# Nanobody replacements against a peptidase S24/S26A/S26B/S26C domain-containing protein

The target, a peptidase S24/S26A/S26B/S26C domain-containing protein from Robiginitomaculaceae: MRLLRVAGDSMLPTLSAGDYVLSIKTKPRSIRPGLIYIINHSDLGRIIKRVRSQQDSGTYMLCGDNPNSTPSAVIGPVSPERIIERAILAITKSGIRKL

The starting nanobody, numbered sequentially along its chain: EVQLVESGGGLVQPGGSLTLSCAASGFTVEIAIMAWYRQAPGKKRELVAYIRKSGSTSYMDSVKGRFTISRDNAKNSVYLQMNSLRAEDTAVYYCAKYAREIDPDSAGDFTYWGQGTLVTVSS

Modelled complex:
Amino acid sequence: MRLLRVAGDSMLPTLSAGDYVLSIKTKPRSIRPGLIYIINHSDLGRIIKRVRSQQDSGTYMLCGDNPNSTPSAVIGPVSPERIIERAILAITKSGIRKL
Amino acid sequence: EVQLVESGGGLVQPGGSLTLSCAASGFTVEIAIMAWYRQAPGKKRELVAYIRKSGSTSYMDSVKGRFTISRDNAKNSVYLQMNSLRAEDTAVYYCAKYAREIDPDSAGDFTYWGQGTLVTVSS
Repeated sequence: MRLLRVAGDSMLPTLSAGDYVLSIKTKPRSIRPGLIYIINHSDLGRIIKRVRSQQDSGTYMLCGDNPNSTPSAVIGPVSPERIIERAILAITKSGIRKL
Repeated sequence: EVQLVESGGGLVQPGGSLTLSCAASGFTVEIAIMAWYRQAPGKKRELVAYIRKSGSTSYMDSVKGRFTISRDNAKNSVYLQMNSLRAEDTAVYYCAKYAREIDPDSAGDFTYWGQGTLVTVSS
């Protein structure tokens, strides 16, 4: 369990830059579409995205909540072992919110 | 700090060619994912092509075989070679950089944009 600061605007309007998230470690079998995760991306580093879908290969397609953010195609399919944590709470200037 | 300056846009006839350039400063293009986007009047901005750190490239279907993204690490620049241009390629073209997060206590990514360069394909 750890606290991470949100960088960038890819999760707008759900999360703003400077918000914090509380995250918990995730096992590959617990990954569910629609939830928000922390990913150790090979090119983009530690990013925060929503899982959109699972591919037949077992990899996951990701997206930001901001429609102007990095496209899913640029992020690319991600293997389950790179999806390292689930963001469970947002800690914002307006309060704490379940994610 | 991070700046992206596009150039090379202009008026060209259908079937013609143009080379767009994106001069980067404040970072090294070799260690970034770089992309070209375009926005036609009244349309949403769309991804055209990108080049990964590895040098691998990808293209939207409508430009495959006609457009080539490349980079020159010595000049810290990215290019878009556009051949066999069509009227539907008319747009403002934007260079983009995808930035990685390096702060161990943060998560996220950033996109930086240039000012755009206009390409008009008209007979």

All structures and outcomes here come from computed predictions, and none reflects a measurement of binding.

## Tyr98→Phe, Ser106→Leu and Asp109→Leu

In the binder's CDR3, Tyr98 rests against target Thr70, Pro71 and Val74, Ser106 hydrogen-bonds to target Arg5, and Asp109 forms a salt bridge with target Lys49. What happens when all three become nonpolar?

The result is a large predicted loss, with no reliable binding pose. Removing polar bonds may be responsible, but the replacements' effects cannot be separated.

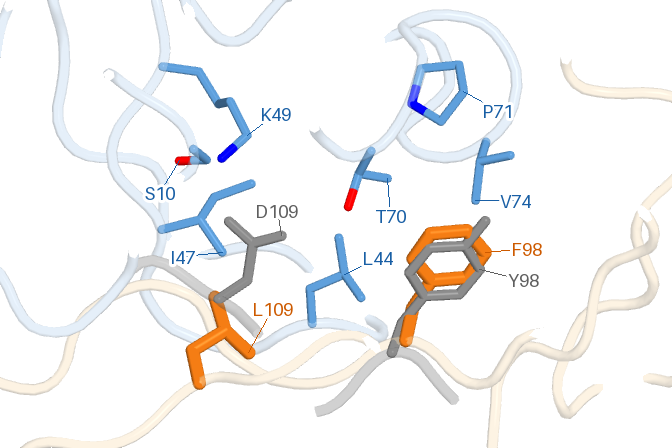
Asp109→Leu and Tyr98→Phe near target Lys49, Thr70 and Val74, with old side chains gray, new ones orange and target residues blue. These views use one predicted model apiece and draw its polar contacts as dashes; the text counts only contacts that most of the models share.

## Ser106→Gln, Gly108→Trp and Thr111→His

Binder Ser106 contacts target Arg5, Gly108 pairs backbones with target Arg46, and Thr111 grazes target Thr70. How do larger side chains fare here?

They are predicted to be severely damaging. The candidate cannot be placed confidently, perhaps because the added bulk keeps CDR3 away from the target's strands.

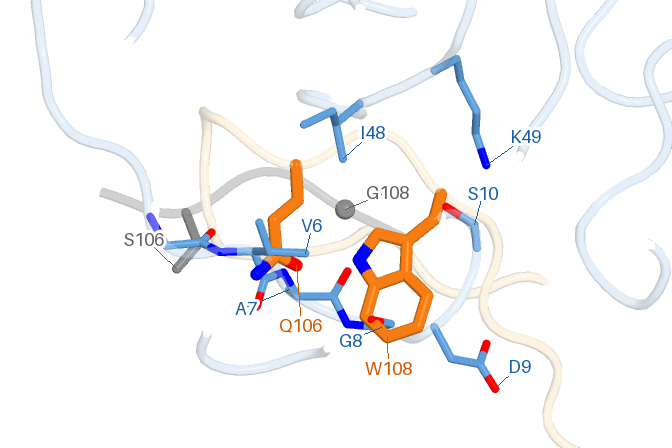
Gly108→Trp and Ser106→Gln, overlaid on the parent's pose near target Arg5, Ala7 and Ile48.

## Ala32→Val and Glu101→Asn

Ala32 in the binder's CDR1 has no lasting contact, while Glu101 in CDR3 lies against target Ala7. What do valine and asparagine bring?

The pair is predicted to boost binding, and this candidate becomes the parent sequence. Asn101 hydrogen-bonds to the backbone of target Leu44 and Arg46, while Val32 still lacks a steady partner. A short, neutral amide plausibly suits this stretch of backbone, though neither replacement is tested alone.

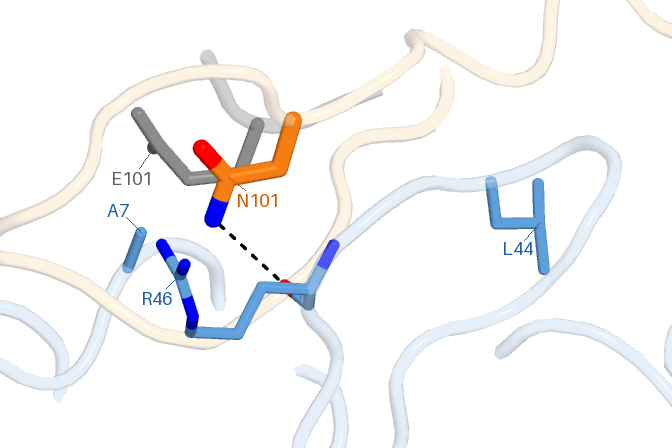
Glu101→Asn beside target Ala7, Leu44 and Arg46.

## Asp103→Tyr and Asp109→Glu

Binder Asp103 forms a salt bridge with target Arg5, and Asp109 bonds to target Ser10, Lys49 and Thr70. What if one acid turns aromatic and the other lengthens?

This is predicted to diminish binding. Tyr103 keeps a backbone bond to target Arg46 but loses the salt bridge, and Glu109 releases target Ser10. The missing charge pair at 103 is the likelier cause.

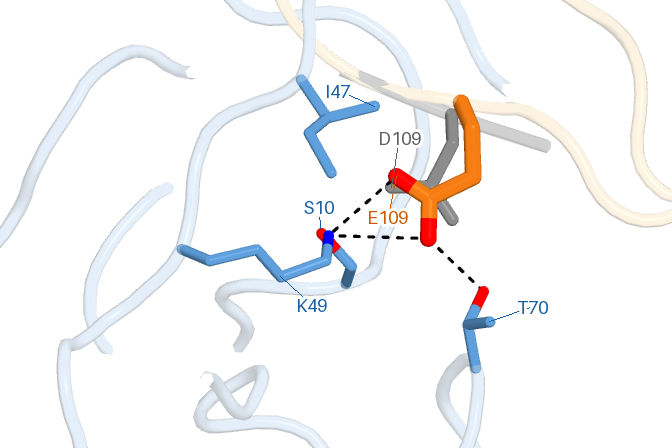
Asp109→Glu among target Ser10, Ile47, Lys49 and Thr70.

## Tyr98→Ile, Arg100→Gln and Phe110→Ile

Binder Tyr98 covers target Thr70 and Val74, Arg100 meets target Asp43 and Leu44, and Phe110 lies on target Ala7 and Gly8. How do smaller residues compare?

A predicted loss follows. Both isoleucines merely brush the target, and Gln100 retains only target Leu44. Thinner packing may explain the result, without singling out any position.

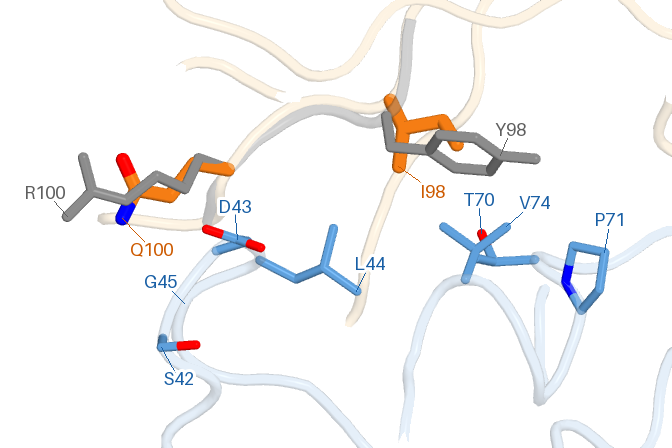
Arg100→Gln and Tyr98→Ile near target Asp43, Leu44, Thr70 and Val74.

## Tyr98→Arg, Ala99→Ser and Asp109→Glu

Binder Tyr98 sits on target Thr70 and Val74, Ala99 skims target Leu44, and Asp109 engages target Ser10, Ile47, Lys49 and Thr70. What does this combination do?

It is predicted to diminish binding sharply. Arg98 hydrogen-bonds to target Thr70 but leaves Val74, Ser99 remains peripheral, and Glu109 slips off target Ile47. The nonpolar patch at target Val74 may prefer tyrosine's ring to a charge.

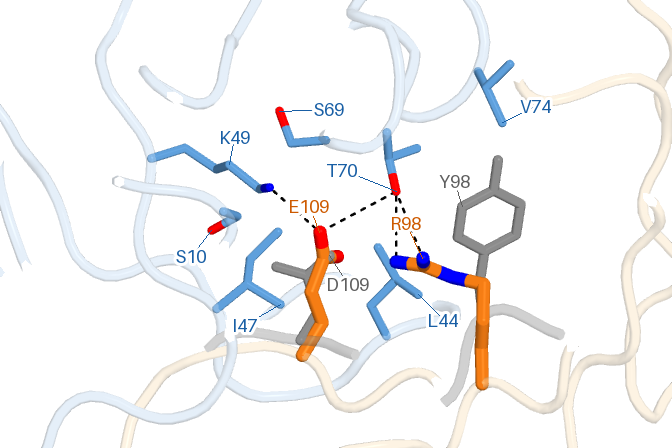
Asp109→Glu and Tyr98→Arg near target Lys49, Thr70 and Val74.

## Asp109→Glu

Binder Asp109 touches target Ile47 and bonds to target Ser10, Lys49 and Thr70. What does lengthening it do alone?

The replacement is predicted to be tolerated, with little change, and the parent sequence keeps aspartate. Glu109 loses only the bond to target Ser10, which therefore seems dispensable. The earlier losses involving Glu109 probably owe more to the accompanying replacements.

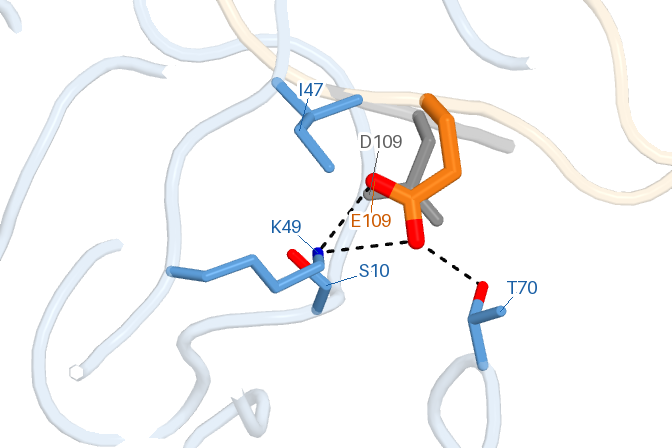
Asp109→Glu beside target Ser10, Ile47, Lys49 and Thr70.

## Lys53→Arg

Lys53 in the binder's CDR2 hardly reaches target Ser42 and Asp43. Does a different positive side chain matter?

Arginine is predicted to be advantageous and joins the parent sequence. It hydrogen-bonds to the backbone of target Ser42 and settles against Asp43, probably helped by its longer reach and broad guanidinium group.

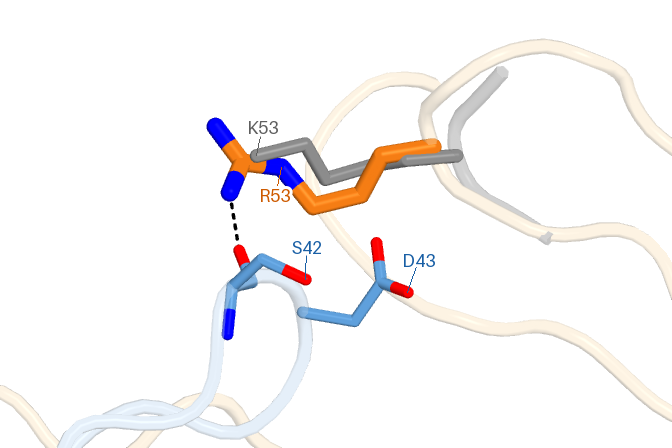
Lys53→Arg next to target Ser42 and Asp43.

## Ile33→Lys and Gly108→Ala

Ile33 in the binder's CDR1 nestles among target Asp43, Leu44 and Val74, while Gly108 pairs with the backbone of target Arg46. What follows from adding a charge and a methyl group?

The predicted loss is large. Lys33 gains a salt bridge to target Asp43 but gives up packing against Leu44 and Val74. Ala108 keeps its backbone bond, although neighboring binder residues lose contacts. The new charge pair apparently cannot offset these disruptions.

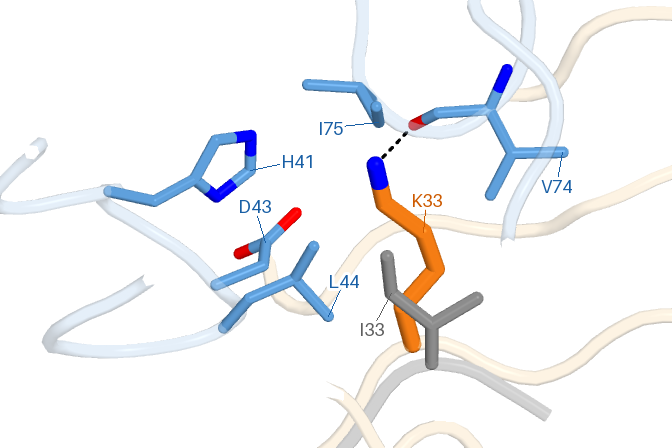
Ile33→Lys among target Asp43, Leu44 and Val74.

## Ala107→Leu, Gly108→Val and Phe110→Glu

Binder Ala107 tucks against target Ile38, Arg46 and Ile48, Gly108 bonds to target Arg46, and Phe110 covers target Ala7 and Gly8. How does this reworked segment fare?

It is predicted to be damaging. Leu107 additionally reaches target Leu4 and Val6, but Val108 loses the backbone pairing and Glu110 scarcely meets the target. A branched residue at 108 may distort the loop enough to outweigh the extra packing.

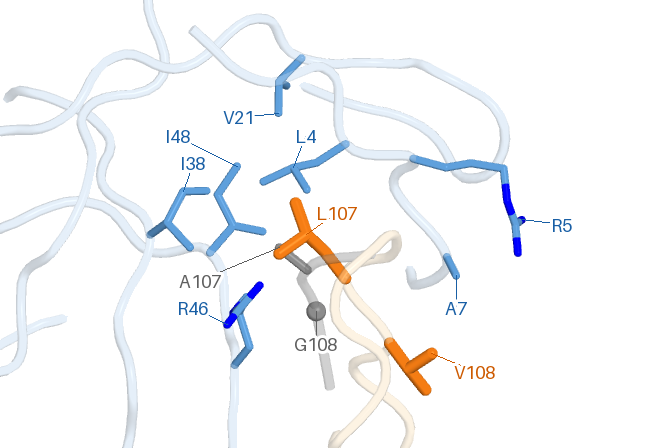
Ala107→Leu and Gly108→Val near target Leu4, Ile38, Arg46 and Ile48.

## Arg53→Asn and Arg100→Val

Both binder arginines touch target Asp43, with Arg53 also bonding to target Ser42 and Arg100 meeting target Leu44. What if both become short and neutral?

Predicted binding diminishes. Asn53 retains only target Asp43, and Val100 only target Leu44. Reduced reach and less positive charge beside the target's aspartate could both contribute.

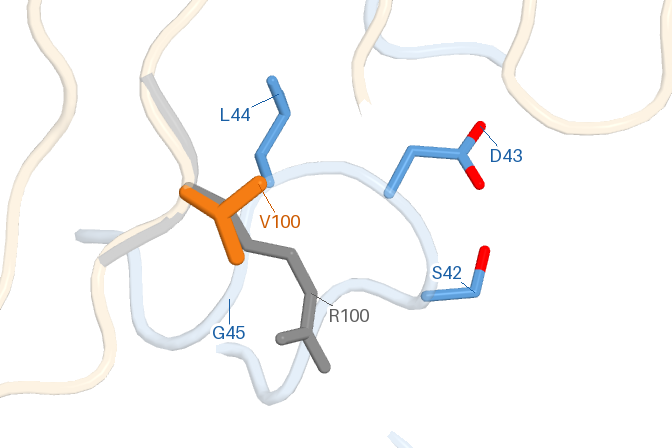
Arg100→Val beside target Ser42, Asp43, Leu44 and Gly45.

## Arg53→Asn

Binder Arg53 leans on target Asp43 and bonds to the backbone of target Ser42. How does asparagine do with binder Arg100 left intact?

Alone, it also gives a predicted loss. Asn53 hydrogen-bonds to target Asp43 but, like the original lysine, makes no bond to Ser42. Arginine's reach seems useful in this parent sequence.

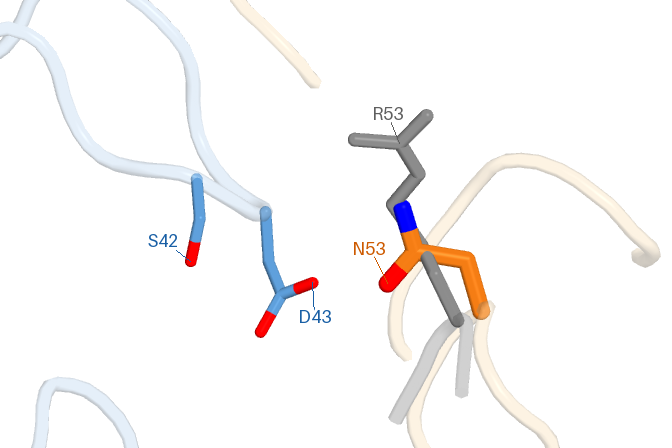
Arg53→Asn next to target Ser42 and Asp43.

## Arg52→Lys and Gly108→Glu

Arg52 in the binder's CDR2 forms a salt bridge with target Asp43 and bonds to the backbone of target Ala73 and Val74. Binder Gly108 pairs with target Arg46. What do lysine and glutamate change?

Together they are predicted to be highly damaging. Lys52 only grazes target Asp43, suggesting that charge alone cannot span both target patches. Glu108 keeps its backbone bond, but binder Ser106 loses its own to target Arg46, so either replacement could be responsible.

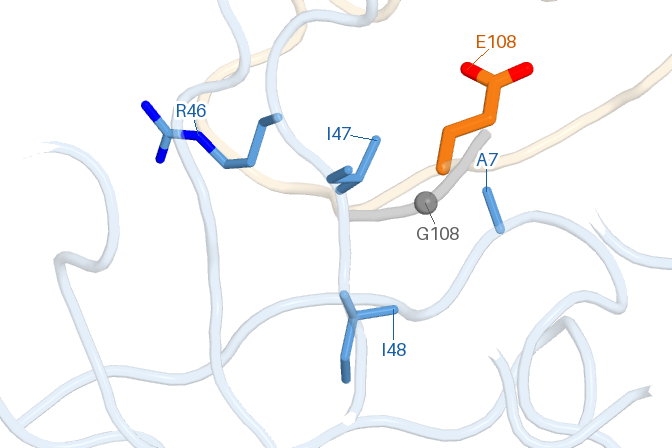
Gly108→Glu near target Ala7, Arg46, Ile47 and Ile48.

## Arg52→Leu and Arg53→Asn

Binder Arg52 links target Asp43 with Ala73 and Val74, while Arg53 holds target Ser42 and Asp43. What happens without either arginine?

A steep predicted loss results. Leu52 makes no lasting contact, and Asn53 bonds to target Asp43. Since Arg53→Asn alone costs less, the further damage probably reflects the missing Arg52 bonds.

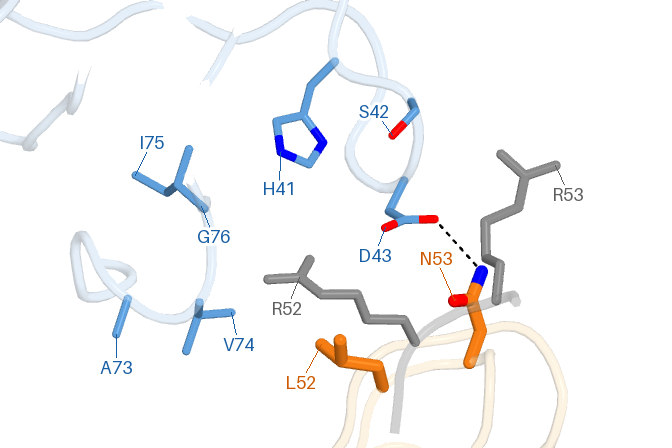
Arg52→Leu and Arg53→Asn near target Ser42, Asp43, Ala73 and Val74.

## Met34→Glu, Asp109→Glu and Phe110→Thr

Met34 in the binder's CDR1 has no steady partner, Asp109 engages target Ser10, Ile47, Lys49 and Thr70, and Phe110 rests on target Ala7 and Gly8. What is the combined effect?

The candidate is predicted to boost binding and becomes the parent sequence. Glu109 exchanges its bond to target Ser10 for packing against Leu44, while neither Glu34 nor Thr110 holds the target. Elsewhere, binder Val32 gains target Asp43 and Leu44, framework Tyr37 gains target Pro71, and Arg53 loses its contacts. The binder may settle differently, but the contacts do not reveal which replacement helps.

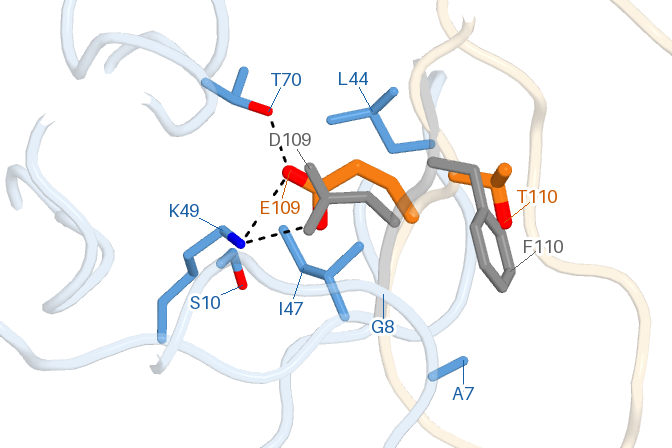
Asp109→Glu and Phe110→Thr near target Ala7, Gly8, Leu44 and Lys49.

## Tyr50→Ile

Tyr50 in the binder's CDR2 lies against target Val74. How does an aliphatic side chain compare?

Isoleucine is predicted to be tolerated, leaving binding about level, and is not carried forward. It contacts target Ala73 and Val74, so nonpolar packing may suffice here. Meanwhile, binder Arg52 trades its salt bridge for a bond to the backbone of target Ala73.

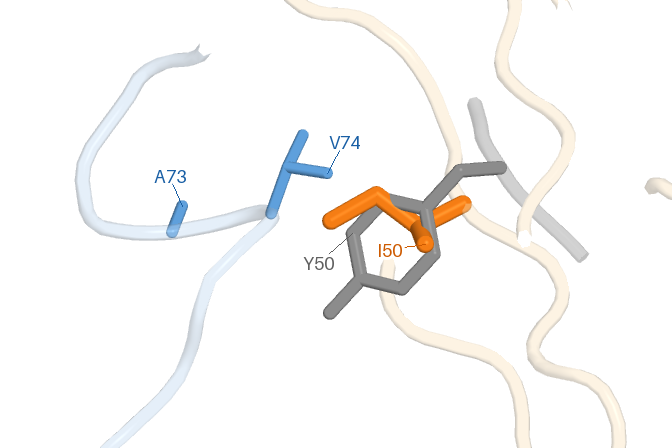
Tyr50→Ile beside target Ala73 and Val74.

## What this target wants from a binder

The best design carries Ala32→Val, Met34→Glu, Lys53→Arg, Glu101→Asn, Asp109→Glu and Phe110→Thr, giving a large predicted gain over the start and a confidently modelled interface.

Its sequence: EVQLVESGGGLVQPGGSLTLSCAASGFTVEIVIEAWYRQAPGKKRELVAYIRRSGSTSYMDSVKGRFTISRDNAKNSVYLQMNSLRAEDTAVYYCAKYARNIDPDSAGETTYWGQGTLVTVSS

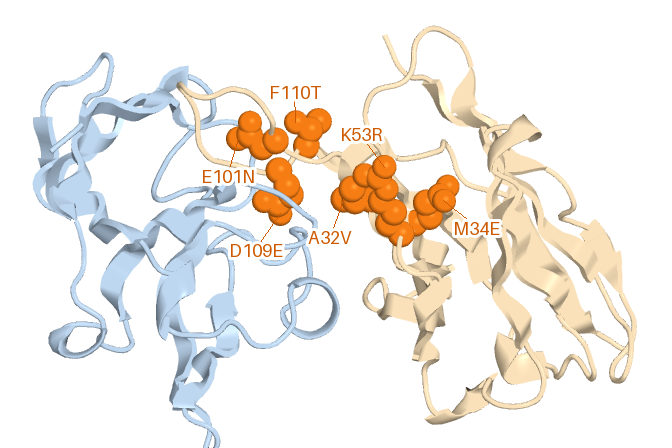
The final complex, with the target pale blue, the binder pale orange and side chains that differ from the start as orange spheres.

The predictions favor a CDR3 that hydrogen-bonds along the backbone of target Arg5, Ala7, Leu44 and Arg46, using binder Asn101, Asp105, Ala107 and Gly108. They also favor acids at binder positions 103 and 109, facing target Arg5 and Lys49. Either aspartate or glutamate serves at 109.

Around target Leu44 and Val74, the preferred designs supply nonpolar surface through binder Ile33, Tyr98 and either tyrosine or isoleucine at 50. Near target Asp43, they place arginines at 52, 53 and 100, although the Arg53 contacts do not persist in the final complex. An aromatic residue at 110 appears unnecessary.

The predictions discourage replacing binder Arg52, Tyr98 or Gly108, putting a charge at 33, or removing the acids at 103 and 109. Each of these cautions rests on combined replacements, so the individual costs remain uncertain.